User: How can a nanobody grip a surface where acidic and basic side chains sit among hydrophobic patches, spread over strands and helices? The target is ribosome-binding factor A from Gemella.

Target: MSELRVNRLAEQIKKEITYVLATKVKNHDLGFVTVTEVALTGDYSQAKVFYTVLGGEREKEKTKEAFKKIKGFVKSEVAKKIKIRKFPELIFQYDTTAEYALHIESLIASVSKKENNEE

Starting nanobody: QLQLVESGGGLVQPGGSLRLSCAASGFSFEVDRMAWVRQPHGKGLEYIATINDDGSKKYYSDSVKGRFTISRDNAKNTLYLQMNSLKPEDTAMYYCARFTDDGSFSDEYKGQGTQVTVSS

Reply: It has to cover nonpolar surface while leaving charged groups access to a partner or to water. All the structures and outcomes here are computed predictions of the interface, not measurements. Numbering runs sequentially along each chain and follows no antibody scheme.

User: What does S28H do to the nanobody?

Reply: It is predicted to be tolerated, with no clear gain, so the start remains the working design. Serine only grazes target T41 and Q46. Histidine rests against both, but the pose shifts and the fuller contact brings no net benefit.

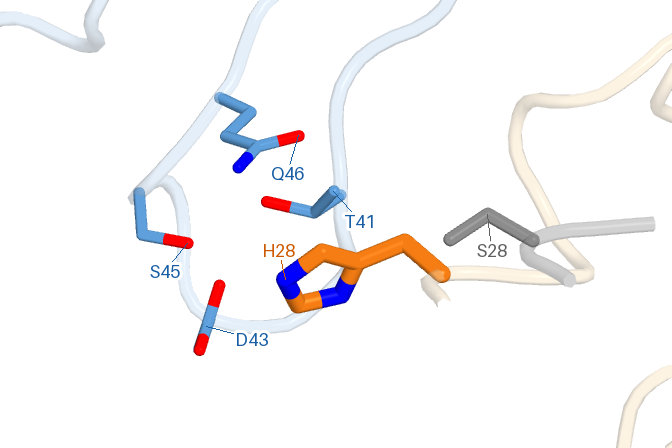
S28H near target T41, D43, S45 and Q46, with the old side chain gray, the new one orange and target residues blue. In every panel, a dashed line is a polar contact in that particular model; the discussion ignores those that don't recur across predictions.

User: How does V31E fare?

Reply: It scores far below the working design. Valine nestles against target A39, L40, T41 and K48, whereas the glutamate variant cannot be placed reliably. Burying a charge in this largely uncharged patch probably costs more than the nearby lysine can repay.

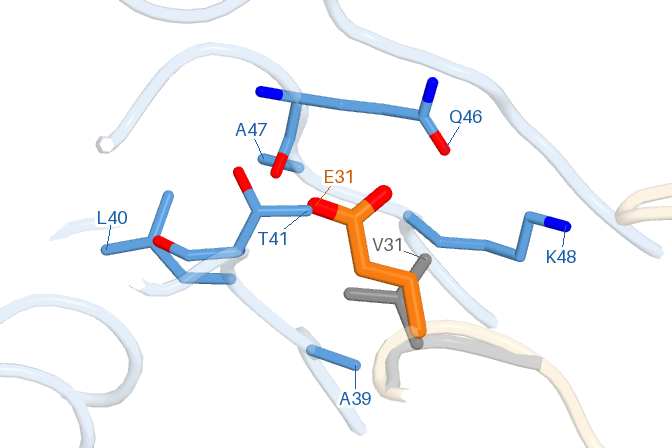
V31E laid onto the earlier pose, beside target A39, L40, T41 and K48.

User: And S106E?

Reply: That ranks worse. Serine has no consistent partner on the target, yet with glutamate the binding geometry becomes uncertain. The contacts do not explain why.

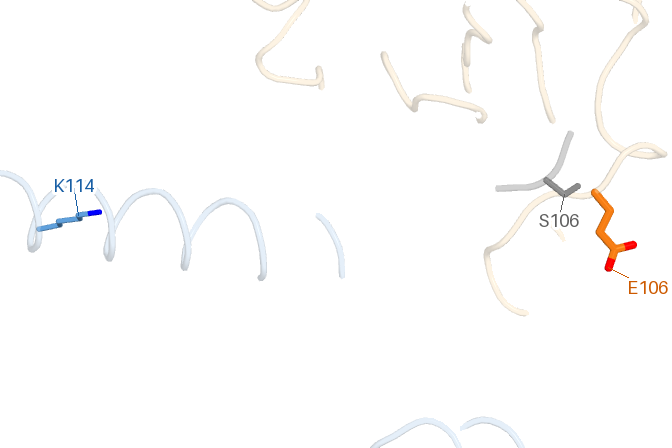
S106E with target K114.

User: What about G103A?

Reply: It underperforms in silico. The glycine backbone hydrogen-bonds to target T96, and with alanine no dependable pose emerges. The loop may need glycine's small size or its unusual range of backbone angles.

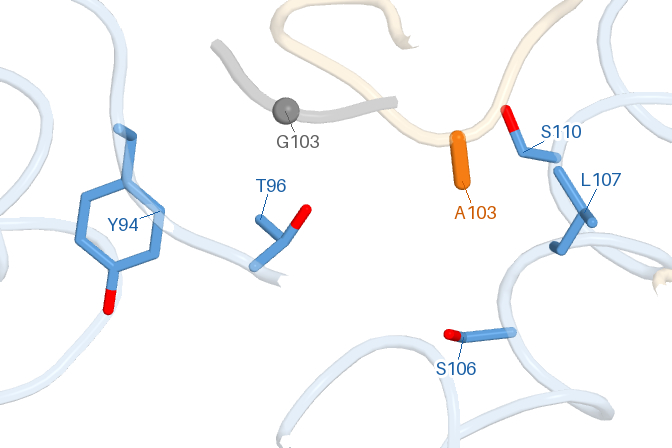
G103A laid onto the earlier pose, near target Y94, T96 and L107.

User: What happens with F105I?

Reply: It comes out ahead in the prediction and joins the working design. Phenylalanine leans on target Y100, while isoleucine instead makes a main-chain hydrogen bond with the backbone of target L107. Binder L45 also gains contact with target I108. The smaller side chain may let the nanobody settle better along this helix.

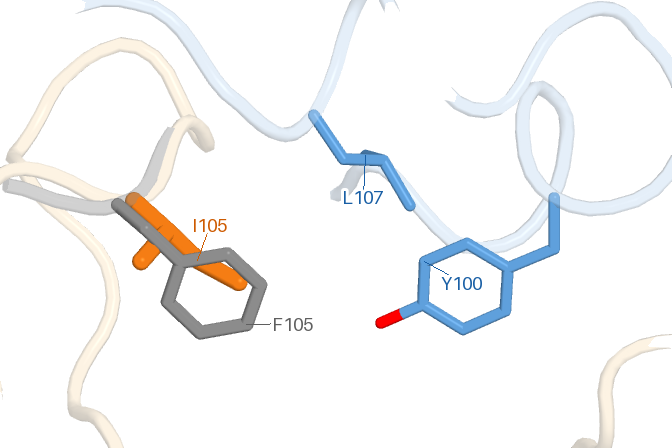
F105I with target Y100 and L107.

User: How does D101F compare?

Reply: It scores below the new working design. Both residues make a backbone-to-backbone hydrogen bond with target Y94, and phenylalanine adds contact with target I91. However, binder F99 loses its backbone hydrogen bond to target Q93, suggesting that the ring disturbs the fit along this strand.

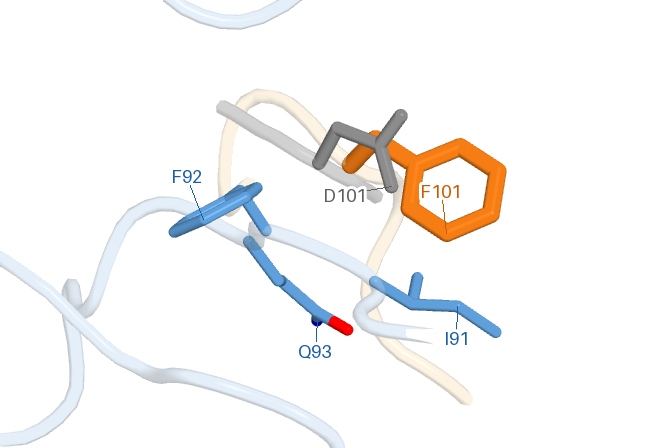
D101F beside target I91, F92 and Q93.

User: And D53W?

Reply: This mutation is predicted to be advantageous and is carried forward. Aspartate touches target A39 but holds its negative charge close to target E37. Tryptophan lies across target E37, A39 and F50. Relief of repulsion and broader coverage plausibly outweigh the loss of binder R33's salt bridge to E37.

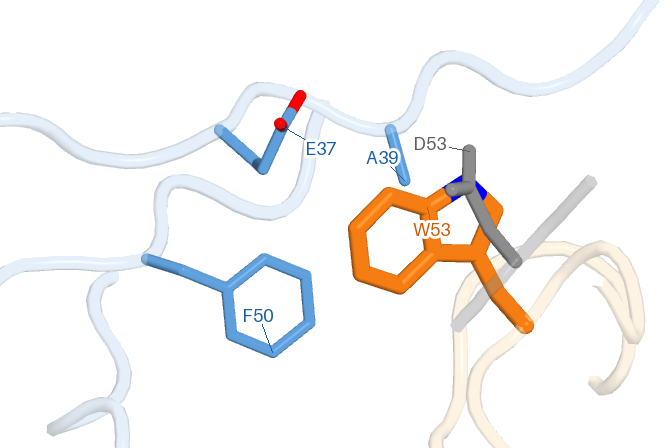
D53W with target E37, A39 and F50.

User: What does W53Y do at the same position?

Reply: It ranks about level, so tryptophan stays. Tyrosine keeps contact with target E37 and A39 but loses F50. New hydrogen bonds, from binder N52 to target E37 and binder D62 to target H103, may compensate. Either uncharged aromatic seems to suit this spot.

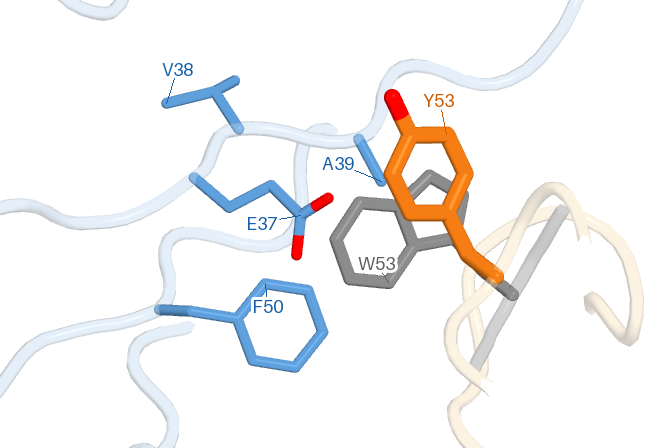
W53Y with target E37, V38, A39 and F50.

User: What about D32E?

Reply: It outperforms the working design in silico and is kept. Both acids form a salt bridge with target K48. Glutamate's extra methylene may allow a more relaxed geometry, though the contacts alone do not separate the two.

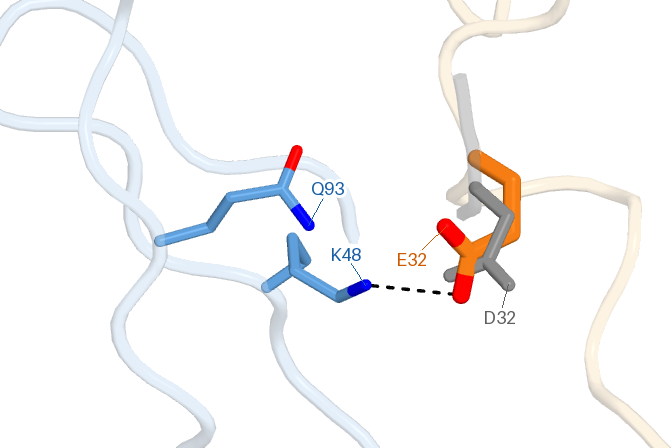
D32E with target K48 and Q93.

User: How does F99G fare?

Reply: It is predicted to be severely damaging. Phenylalanine sits against target Y100, whereas glycine merely brushes target Q93. The pose moves, binder D101 loses its backbone bond to target Y94, and binder D102 loses its hydrogen bond to target K60 and its packing against K64. The ring probably braces the whole loop.

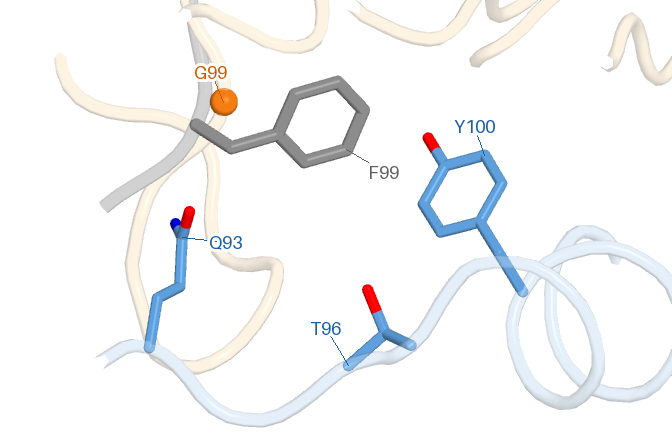
F99G with target Q93, T96 and Y100.

User: And K57Y?

Reply: This variant comes out behind. Lysine hardly reaches target E37, while tyrosine takes over the contact with target T97 from binder Y59. Y59 now hydrogen-bonds to the backbone of target Y100, binder L45 meets target V111, and binder I105 gains a backbone bond to target S110. Displacing Y59 may be the cost, but the contacts leave this unsettled.

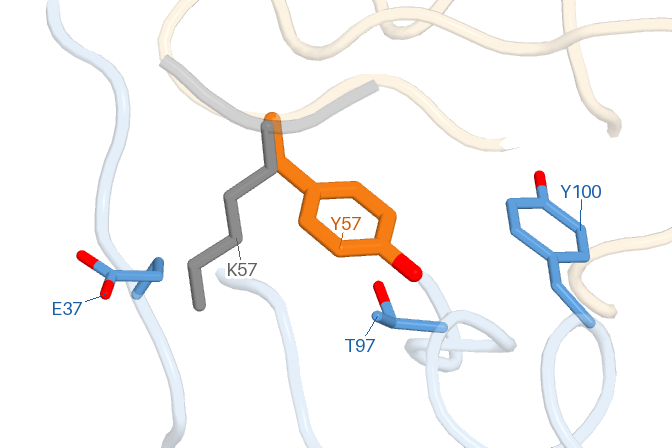
K57Y with target E37, T97 and Y100.

User: What does R33F do?

Reply: It ranks worse. Arginine lies against target F50 and forms a salt bridge with target D95. Phenylalanine touches target E37, F50, D95 and T97 but cannot pair charges. In the shifted pose, binder W53 trades its packing against E37 and F50 for a hydrogen bond to E37, and binder T100 loses its backbone bond to target Q93.

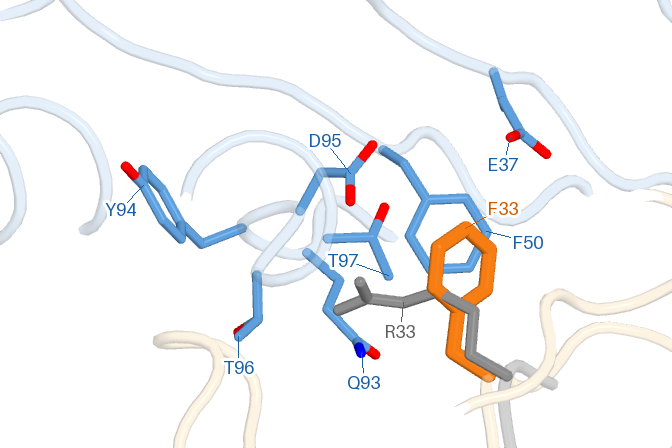
R33F with target E37, F50, D95 and T97.

User: How about D102T?

Reply: It underperforms in silico. Threonine retains aspartate's backbone hydrogen bond to target K60 and its contact with target K64, but loses the salt bridge to K64. The nanobody repositions and its D101 pairs with that lysine instead, apparently an incomplete substitute.

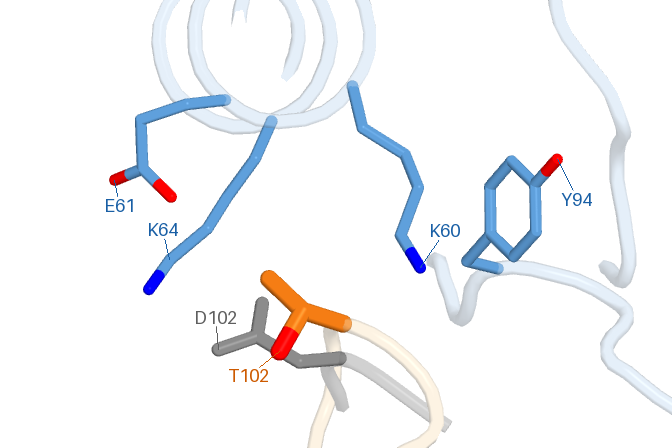
D102T with target K60, E61, K64 and Y94.

User: And V31T?

Reply: It scores below the working design. Threonine resembles valine in shape and still meets target A39, L40 and T41, but no longer K48. Binder D102 also stops packing against target K64. Together with V31E, this suggests that the patch prefers a nonpolar group, with a hydroxyl costing less than a charge.

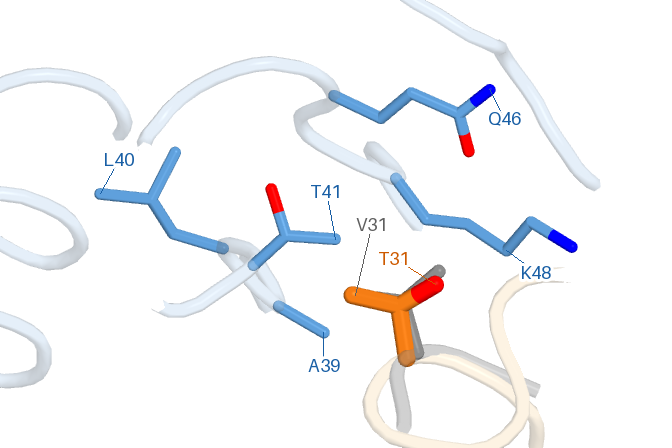
V31T with target A39, L40, T41 and K48.

User: What happens with R33L?

Reply: It is predicted to be damaging. Leucine touches target F50 and T97 but gives up the salt bridge to target D95. Binder Y59 and F99 lose contact with target A101 and Y100 respectively, and binder D102 loses its bond to target K60. Since both hydrophobic replacements fall behind, arginine's charge probably matters.

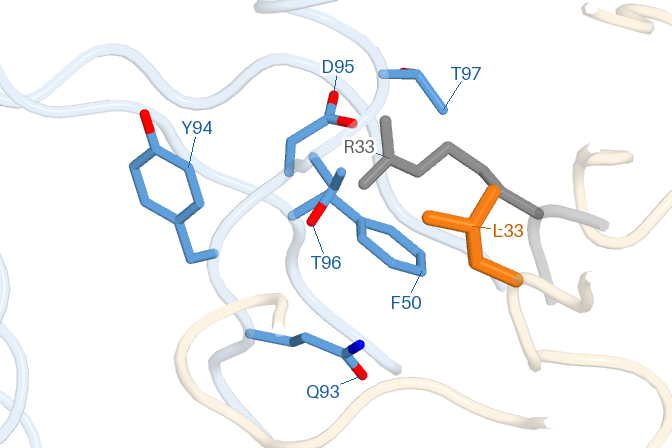
R33L with target F50, D95 and T97.

User: How does G103R compare?

Reply: It ranks far worse. Glycine's backbone bond to target T96 disappears, and arginine only skims target L107 in an altered pose. Binder Y59 leaves target T97 and A101, while binder D101 loses its backbone bond to target Y94 and gains a salt bridge to target K64. Binder E30 also approaches the like-charged target D43. As with alanine, the loop seems unable to accommodate a side chain here.

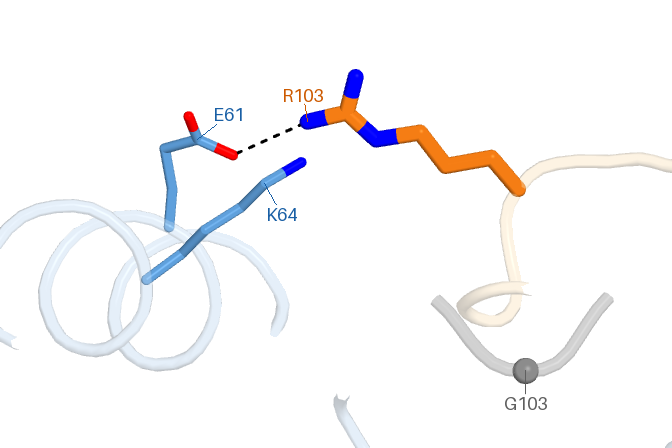
G103R with the old binder laid onto the new pose, near target E61 and K64.

User: What about S104T?

Reply: It scores about the same, and serine stays. Serine has only glancing contact with target L107 and V111, and threonine has no persistent contact, so little seems to depend on this side chain. Binder E30 comes near target D43 without an evident penalty.

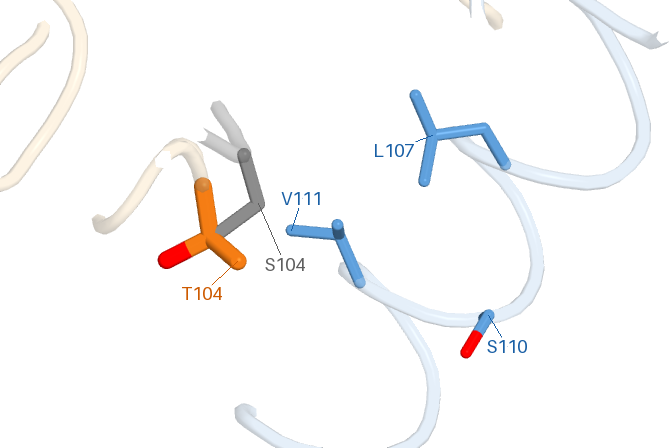
S104T with target L107, S110 and V111.

User: Which design ranks best overall?

Reply: The one carrying D32E/D53W/F105I, which scores far above the start and has a confidently predicted interface.

Its sequence: QLQLVESGGGLVQPGGSLRLSCAASGFSFEVERMAWVRQPHGKGLEYIATINWDGSKKYYSDSVKGRFTISRDNAKNTLYLQMNSLKPEDTAMYYCARFTDDGSISDEYKGQGTQVTVSS

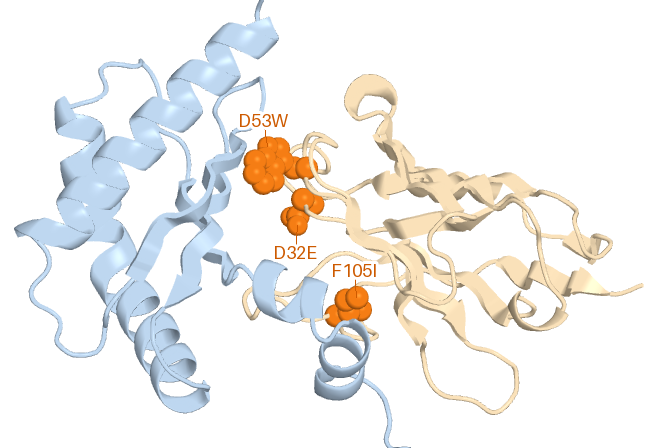
The whole final complex, with the target pale blue, the binder pale orange and the side chains of D32E/D53W/F105I as orange spheres.

User: So what does this target want from a binder?

Reply: Over the target's strands, the predictions favor nonpolar valine at binder position 31 and an uncharged aromatic, tryptophan or tyrosine, at 53. They also favor matched charges: binder E32 with target K48, binder R33 with target D95, and binder D102 with target K64.

The binder's long loop contributes backbone hydrogen bonds from T100, D101 and G103 to target Q93, Y94 and T96. Binder F99, Y47 and Y59 gather their rings around target Y100. Isoleucine is preferred to phenylalanine at binder 105, perhaps indirectly, since it is not among the final design's steady contacts.

On the binder, the predictions argue against polarity at 31, a hydrophobic replacement at 33, an acid at 53 or 106, removing the ring at 99 or the charge at 102, and adding a side chain at 103. Tyrosine at 57 and phenylalanine at 101 are also disfavored despite making new contacts, so weigh each added contact against what it displaces.